# Mutating a minibinder against a DUF1579 domain-containing protein

The target is a DUF1579 domain-containing protein from Micromonosporaceae.

Target sequence: MTDLLEQLHADAPAPDVVPDLYGGLVGAWDVTNHYEDERSGVWRRGTVVWTFGRVLAGRAVQDVMWFTDDAGERSTGSTMRLFDPVSGAWRVVWFSPTGRTTALIGRPGESGDIVQEGERTGGQLVRWTFTAVTAESFRWLGHVSDDGGASWRLEQEMLARRREPAISGGGPGAAAG

Starting binder: SDEEFEEAFRIAYALSALLALKYGLEELAEFFLEAYGKYNGGKEMTLEELKNMSPEELEKMFEAFEEFMRKQ

The two are predicted to dock like this:
């Protein structure tokens, strides 16, 4: 177990990963998820525990998402992000709870944004953006286009806060030292 | 192909379980290992099976997954 985890995970990006586009996201986040229900068009609220880690000796960043919808139902998904040193961009694949994939290309945007663009089965374009990224919070926006990129509409917004440490100060155990 | 697609999901879910364990999210890891069975003929992966993979099996898994990612 320990040796397997050490072989799989890394603490730093591989040397040729420049810039370290997703490195500021590494760690665990508590997320409020606002999304448009595909069938009804009604906007709903849920939560996500969203965790990012480095994998493949620092050549990739993986996330796992643990969703809870407004009825309390849970589901999971994962995104793999592999750096391509030839292009300088990232290959991104979302593995959805429903057994579908979405492939995107990730690149730096303006002002520290991360922009991921791709196409769903059937030709709908997607643009998934990490924006307002700080060490403690970020906003994620899911836009789609049904007209080849001429117009875009928002279908999902996630507001993330980095998970708090378990201990916030001088609790009973802190005086043992 | 359906086989290639299923292999990609199996690997993604095994790697996801490992990442969840790294962050102490054991229940989440169990969700991924159970879901692995959906892409493995109904046979779920146990945590013990994941822990007992040989270095050679792990290297093959990583190589296959990188190849899948490069095709995307």
């Amino acid at each position: 177990m320990t040796d397997l985890l050490e072989q799989l995970h890394a603490d730093a990006p591989a040397p040729d990963v420049v810039p370290d586009l997703y490195g500021g996201l590494v760690g665990a986040w508590d997320v409020t998820n606002h999304y448009e229900d595909e069938r009804s068009g009604v906007w709903r609220r849920g939560t996500v525990v969203w965790t990012f880690g480095r994998v493949l000796a620092g050549r990739a960043v993986q996330d796992v998402m643990w969703f809870t919808d407004d009825a309390g139902e849970r589901s999971t998904g994962s995104t793999m992000r592999l750096f391509d040193p030839v292009s300088g961009a990232w290959r991104v694949v979302w593995f959805s709870p429903t057994g579908r994939t979405t492939a995107l290309i990730g690149r730096p945007g303006e002002s520290g944004d991360i922009v991921q663009e791709g196409e769903r089965t059937g030709g709908q374009l997607v643009r998934w953006t990490f924006t307002a990224v700080t060490a403690e919070s970020f906003r994620w926006l899911g836009h789609v286009s049904d007209d080849g990129g001429a117009s875009w509409r928002l279908e999902q917004e996630m507001l993330a806060r980095r998970r708090e440490p378990a201990i916030s100060g001088g609790g009973p155990g802190a005086a043992a030292g | 192909s359906d086989e290639e697609f299923e292999e990609a999901f199996r690997i993604a879910y095994a790697l996801s379980a490992l990442l969840a364990l790294k962050y102490g999210l054991e229940e989440l890891a169990e969700f991924f290992l159970e879901a692995y069975g959906k892409y493995n003929g109904g046979k779920e992966m146990t945590l013990e099976e994941l822990k007992n993979m040989s270095p050679e099996e792990l290297e093959k898994m990583f190589e296959a997954f990188e190849e899948f990612m490069r095709k995307q």

Every structure here is computed, and every statement about binding is a prediction from a modeled interface, not a measurement.

## Helices 1 and 4 of the binder

The first step scores the A12P, E66Q variant, and the predicted verdict is strongly detrimental. Binder P12 still lies against target F95, as alanine did, and adds a backbone hydrogen bond to target Q62, but proline tends to strain a helix. Binder Q66 loses glutamate's salt bridge to target R59 and its contact with L56. Either mutation could be responsible.

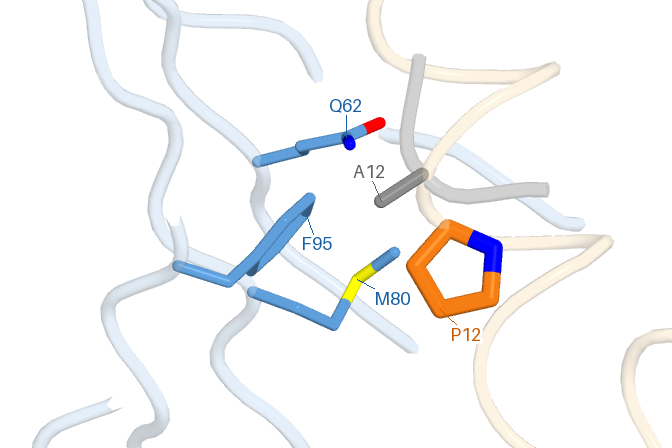
A12P near target Q62, M80 and F95, with the old side chain in gray, the new one in orange and target residues in blue. Here and below, any dashes link polar atoms that lie close in one sampled model; the discussion ignores those that don't recur across predictions.

When L18Y and L58Y are introduced into the running best, still the starting design, predicted binding declines sharply. Both leucines rest on the target's N-terminal helix, L18 against L4, L5 and L8, and L58 against L4. The binder now adopts another pose, where Y18 has no lasting contact and Y58 only grazes target L8 and H9. The rings may be too bulky here.

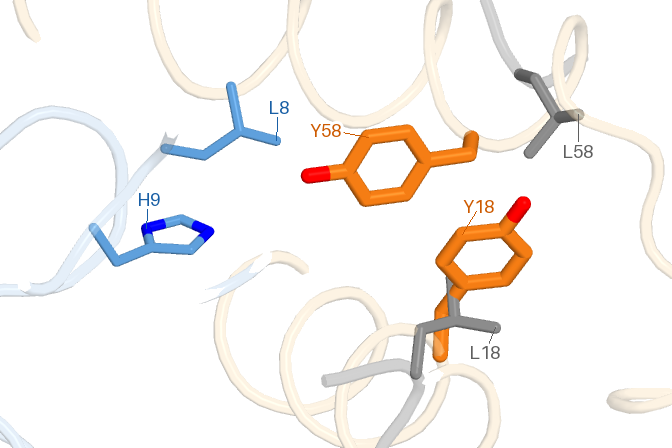
L18Y and L58Y with target L8 and H9, the old binder overlaid on the new pose.

Per the model, pairing F5W with L18W probably impairs recognition of the target severely. Binder W5 keeps target T101 but loses G99. Binder W18 retains target L5 and reaches H9, giving up L4 and L8. A larger hydrophobic side chain does not necessarily fit better.

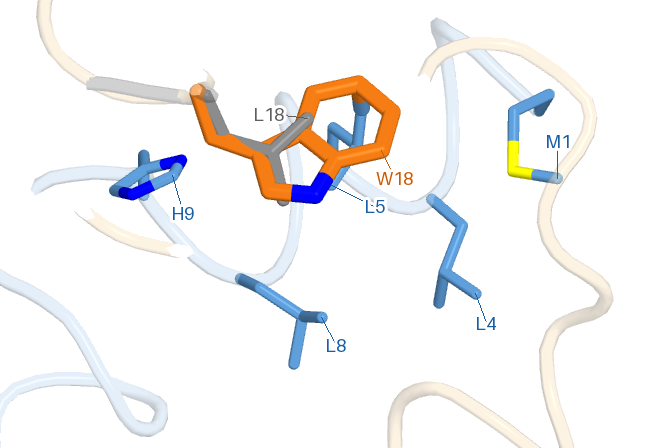
L18W beside target M1, L4, L5, L8 and H9.

With L21I, F65Y and M69E in place, predicted binding is much weaker than for the running best. Binder I21 loses target M1, while Y65 keeps phenylalanine's partners, target M80 and F95. Binder E69 forms a salt bridge with target R91 but abandons methionine's contacts with M80, L82 and V93. The charge pair may be poor compensation for that hydrophobic cover.

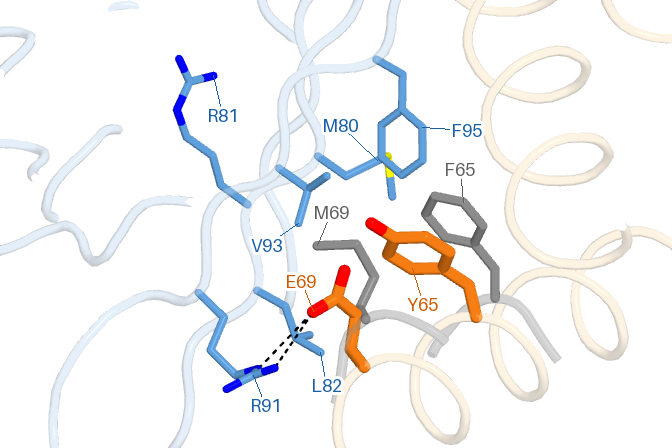
M69E and F65Y among target M80, L82, R91, V93 and F95.

By the model's reckoning, the F5Y, F65Y, E66D variant is a far weaker binder than the running best. Binder Y5 stays on target T101 and now hydrogen-bonds to the G99 backbone, and Y65 again keeps its partners. The shorter D66 preserves the bridge to target R59 but loses L56. So few contact changes do not readily explain the drop, though Y65 may pay for bringing a hydroxyl into nonpolar surroundings.

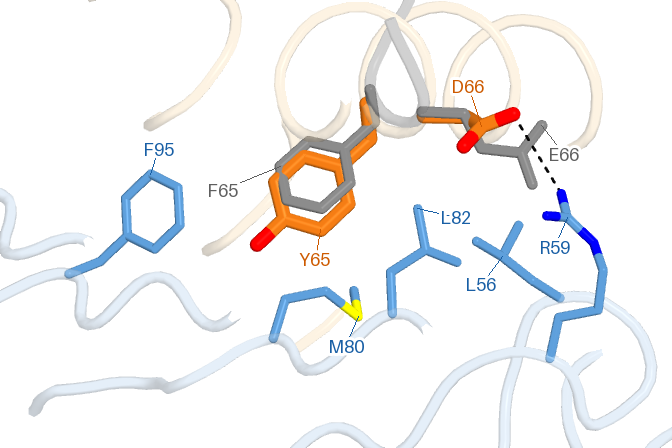
E66D and F65Y with target L56, R59, M80, L82 and F95.

For L15K with E66M, the predicted verdict is strongly detrimental. The model cannot place this binder reliably, so there are no new contacts to read. Plausibly, lysine puts a charge where binder L15 met target L8, while methionine cannot pair with target R59.

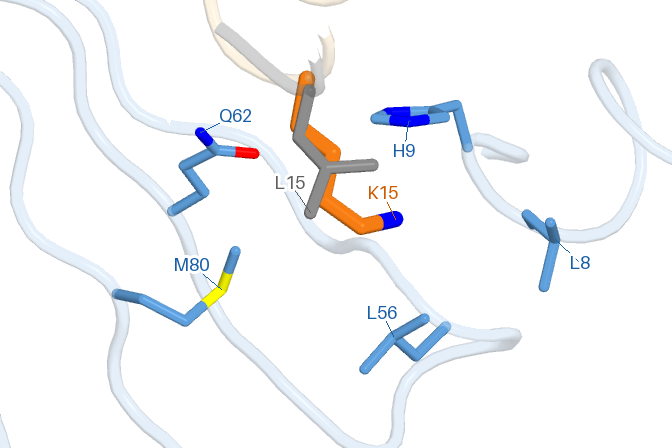
L15K near target L8, H9, L56, Q62 and M80.

## Across the target's sheet and N-terminal helix

When L28E and F68Y enter the running best, predicted binding declines. Binder L28, in helix 2, covers target V64, W66 and T76, whereas glutamate keeps only W66. Binder Y68 still meets target F95. The lost hydrophobic contact is the likelier cause, although it is not tested alone.

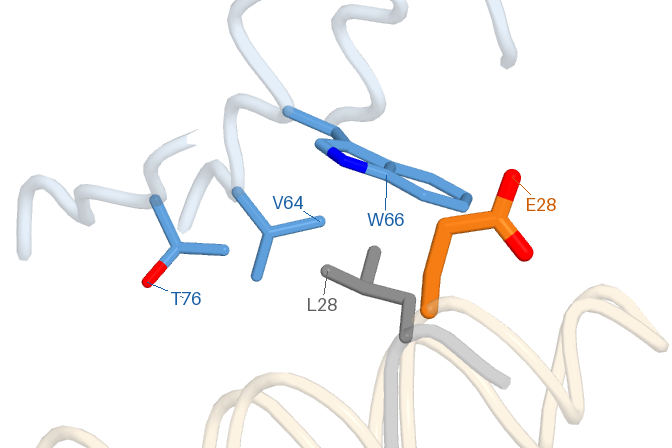
L28E beside target V64, W66 and T76.

Per the model, combining S16D, L18K and R70N probably impairs recognition. Binder D16 keeps serine's hydrogen bonds to target Q62 and S78 and adds contact with V64. Binder K18 holds only target L5, and N70 loses the backbone hydrogen bond that R70 made to target R91. Like tyrosine and tryptophan, lysine fails to reproduce the fit of L18 against target L4 and L8.

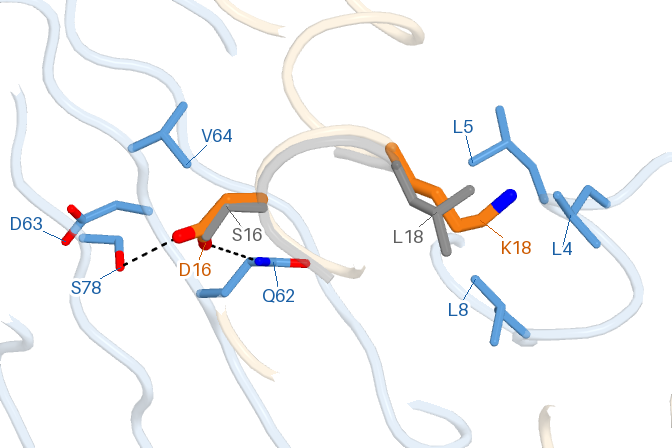
L18K and S16D with target L4, L5, L8, Q62, V64 and S78.

With A8I and K22Y in place, predicted binding is about the same as for the running best. Binder I8 settles against target F95, which alanine only brushed, and Y22 adds target L5 to lysine's contact with H9. Elsewhere, binder F5 loses target T101. The added contacts bring no net benefit, and neither mutation is kept.

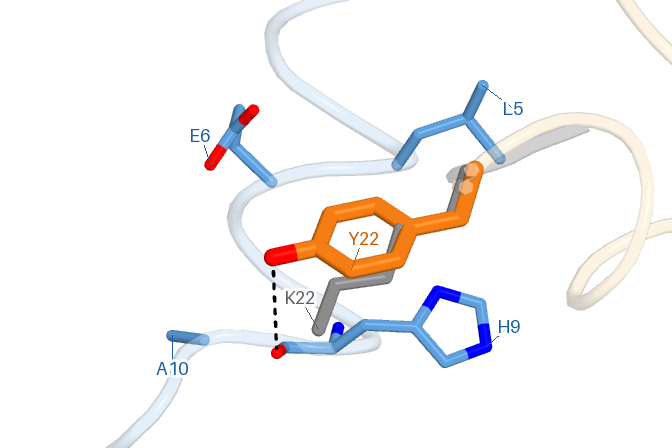
K22Y beside target L5, E6, H9 and A10.

By the model's reckoning, the S16T, Y23N, K51W variant binds far more weakly than the running best. Binder T16 preserves the hydrogen bonds to target Q62 and S78, and W51, in helix 3, shifts from target M1 to L5. Binder N23 keeps target T51 but loses tyrosine's contact with G27 and its hydrogen bond to the F52 backbone. Asparagine may simply be too short.

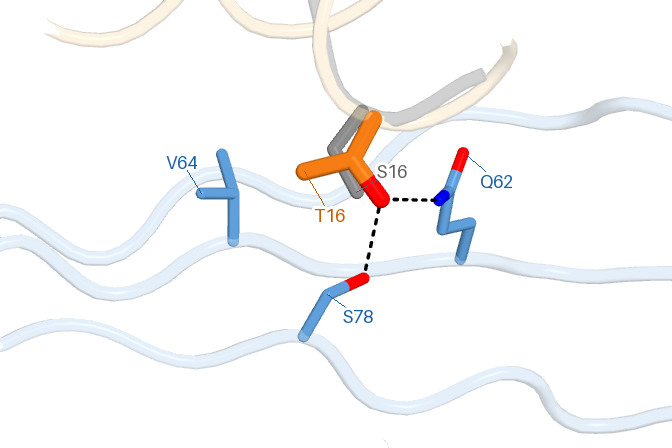
S16T with target Q62, V64 and S78.

Scoring L15I with F31I gives a strongly detrimental prediction. Binder I15 meets target Q62 instead of L8, and I31 keeps target W66 but loses T76. Both new residues branch close to the backbone, which suits helices less well and may alter the fit despite preserving hydrophobicity.

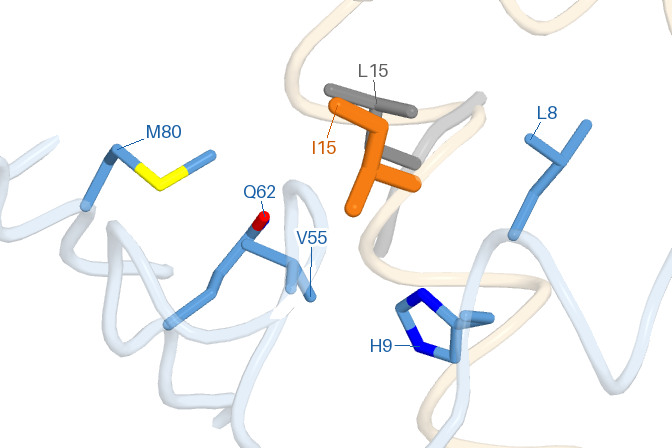
L15I among target L8, H9, V55, Q62 and M80.

## The interface margins and the target's F95 to P97 stretch

When A14V and E59Q are introduced into the running best, predicted binding improves. Neither binder position touches the target consistently, before or after. Binder K22 gains a hydrogen bond to the backbone of target H9, but that bond also appears in weaker variants, so the contacts do not explain the gain. Both mutations are carried forward.

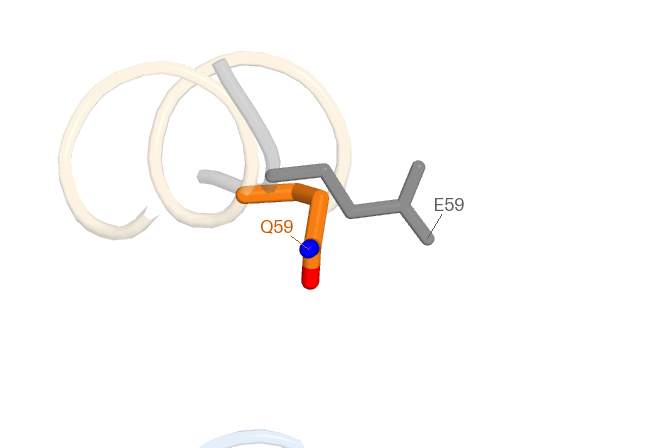
E59Q, with no target residue close enough to be drawn.

Per the model, adding A12G, Y13F and P55A probably enhances recognition. Binder Y13 donates a hydrogen bond to the target S96 backbone, whereas F13 lies against F95, S96 and P97. Binder G12 largely withdraws from target F95, and A55, like proline, only skims the target's N-terminal helix. Binder Y23 also gains contacts with target G27, A28 and F52. Glycine may make room for the neighboring ring, but the credit cannot be divided. All three mutations join the running best.

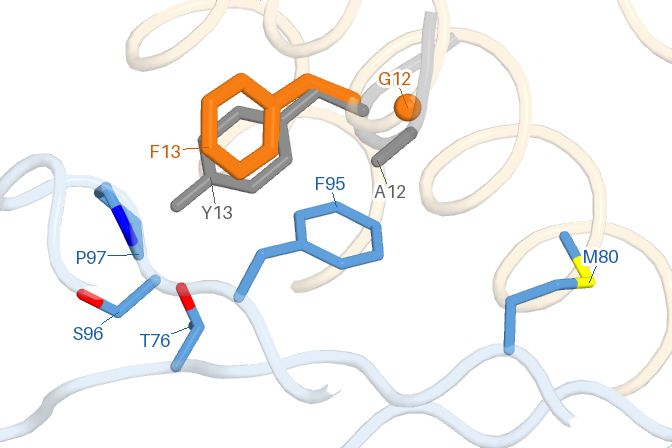
Y13F and A12G near target M80, F95, S96 and P97.

## Helices 4 and 2 along the sheet

With L21M, E66Q and M69Q in place, predicted binding is much weaker than for the updated running best. Binder M21 loses target M1, and Q66 keeps target L56 and L82 but forfeits the R59 salt bridge. Binder Q69 stays against target M80, L82 and V93 and hydrogen-bonds to the M80 and R91 backbones. A polar amide may suit this greasy patch less well than methionine.

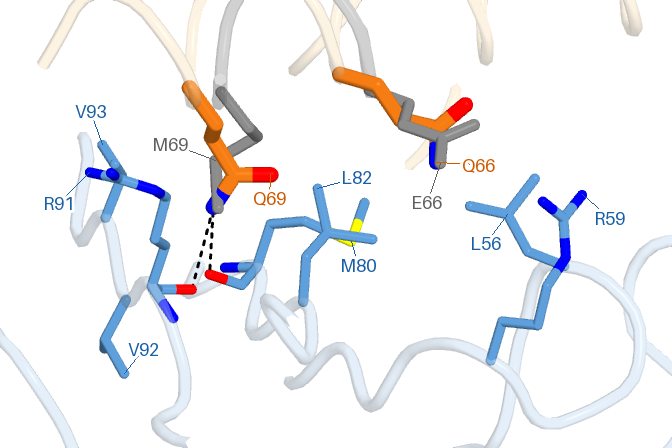
M69Q and E66Q with target L56, R59, M80, L82, R91 and V93.

By the model's reckoning, the K22Y, F32Y, Y39E variant is a far weaker binder than the running best. Binder Y22 stays on target H9, while Y32 keeps target T76 and G77 but loses V64 and S78. Binder E39 gives up tyrosine's hydrogen bonds to the backbone of target P97 and G99. Since K22Y was tolerated alongside A8I, suspicion falls on the two helix 2 mutations.

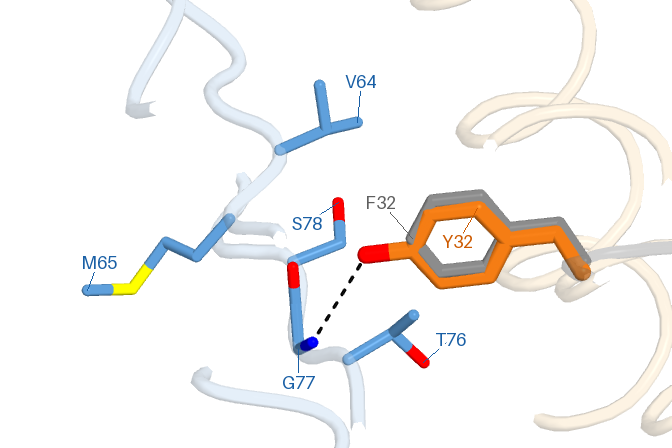
F32Y beside target V64, T76, G77 and S78.

For K38L with M53R, the predicted verdict is inconsequential. Binder L38 trades lysine's hydrogen bond to the target P97 backbone for nonpolar contact with the same residue. Binder R53, in a loop, remains only marginally in touch with target L4. Both positions appear forgiving, and the running best is unchanged.

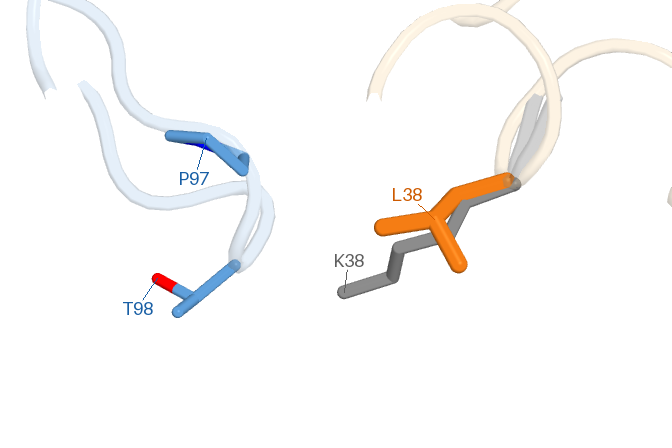
K38L next to target P97 and T98.

When F31E, Q59E and R70E are introduced, predicted binding holds steady. Binder E31 stays against target W66 and T76 and hydrogen-bonds to W66, though it loses R74. Binder E59 has no lasting contact, where glutamine grazed target L8 and L56. Binder E70 removes a positive charge near target R59 but loses contact with L82. Gains and losses may cancel, and none of these mutations is kept.

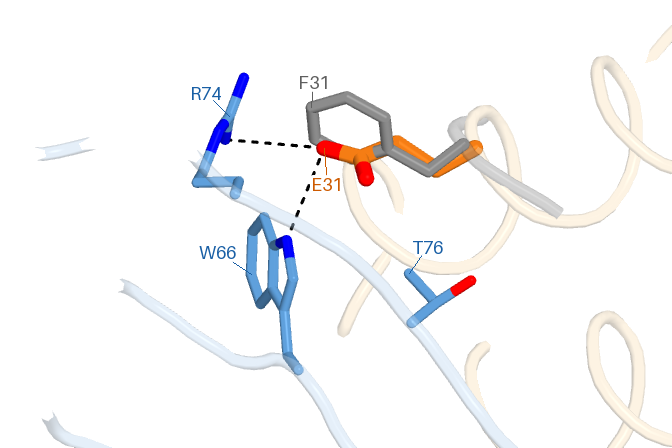
F31E with target W66, R74 and T76.

## What the target wants from a binder

The best design overall carries A12G, Y13F, A14V, P55A and E59Q. It is predicted to bind far better than the start, with a confidently modeled interface.

Final binder: SDEEFEEAFRIGFVLSALLALKYGLEELAEFFLEAYGKYNGGKEMTLEELKNMSAEELQKMFEAFEEFMRKQ

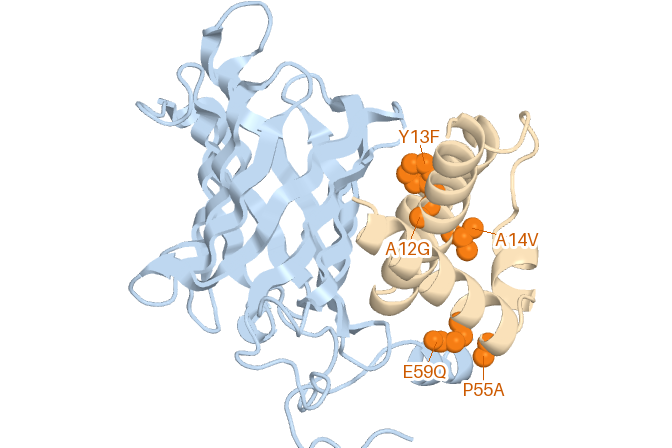
The final complex, with the target in pale blue, the binder in pale orange and side chains that differ from the start as orange spheres.

The predictions favor nonpolar side chains of the right shape, though every inference comes from grouped mutations. Against the target's N-terminal helix, that means leucine at binder 18 and 58, with L15 and L21 retained. Across the sheet, it means binder L28 and F32 over target V64 and T76, binder F65 and M69 around target M80, and binder F13 along target F95 to P97, with a small residue beside it at 12.

The favored polar anchors are binder S16 with target Q62 and S78, binder Y23 and Y39 with target backbone groups, and binder E66 with target R59. Every variant replacing E66 is predicted to be much weaker. Binder positions 8, 22, 38 and 53 look more permissive, and 31 can accept glutamate in at least one combination.

The predictions argue against proline in the middle of helix 1, bulky rings at binder 18, and charges or added hydroxyls on the hydrophobic patches. New hydrogen bonds and salt bridges are no guarantee of better predicted binding, especially when they displace well-fitted nonpolar contacts.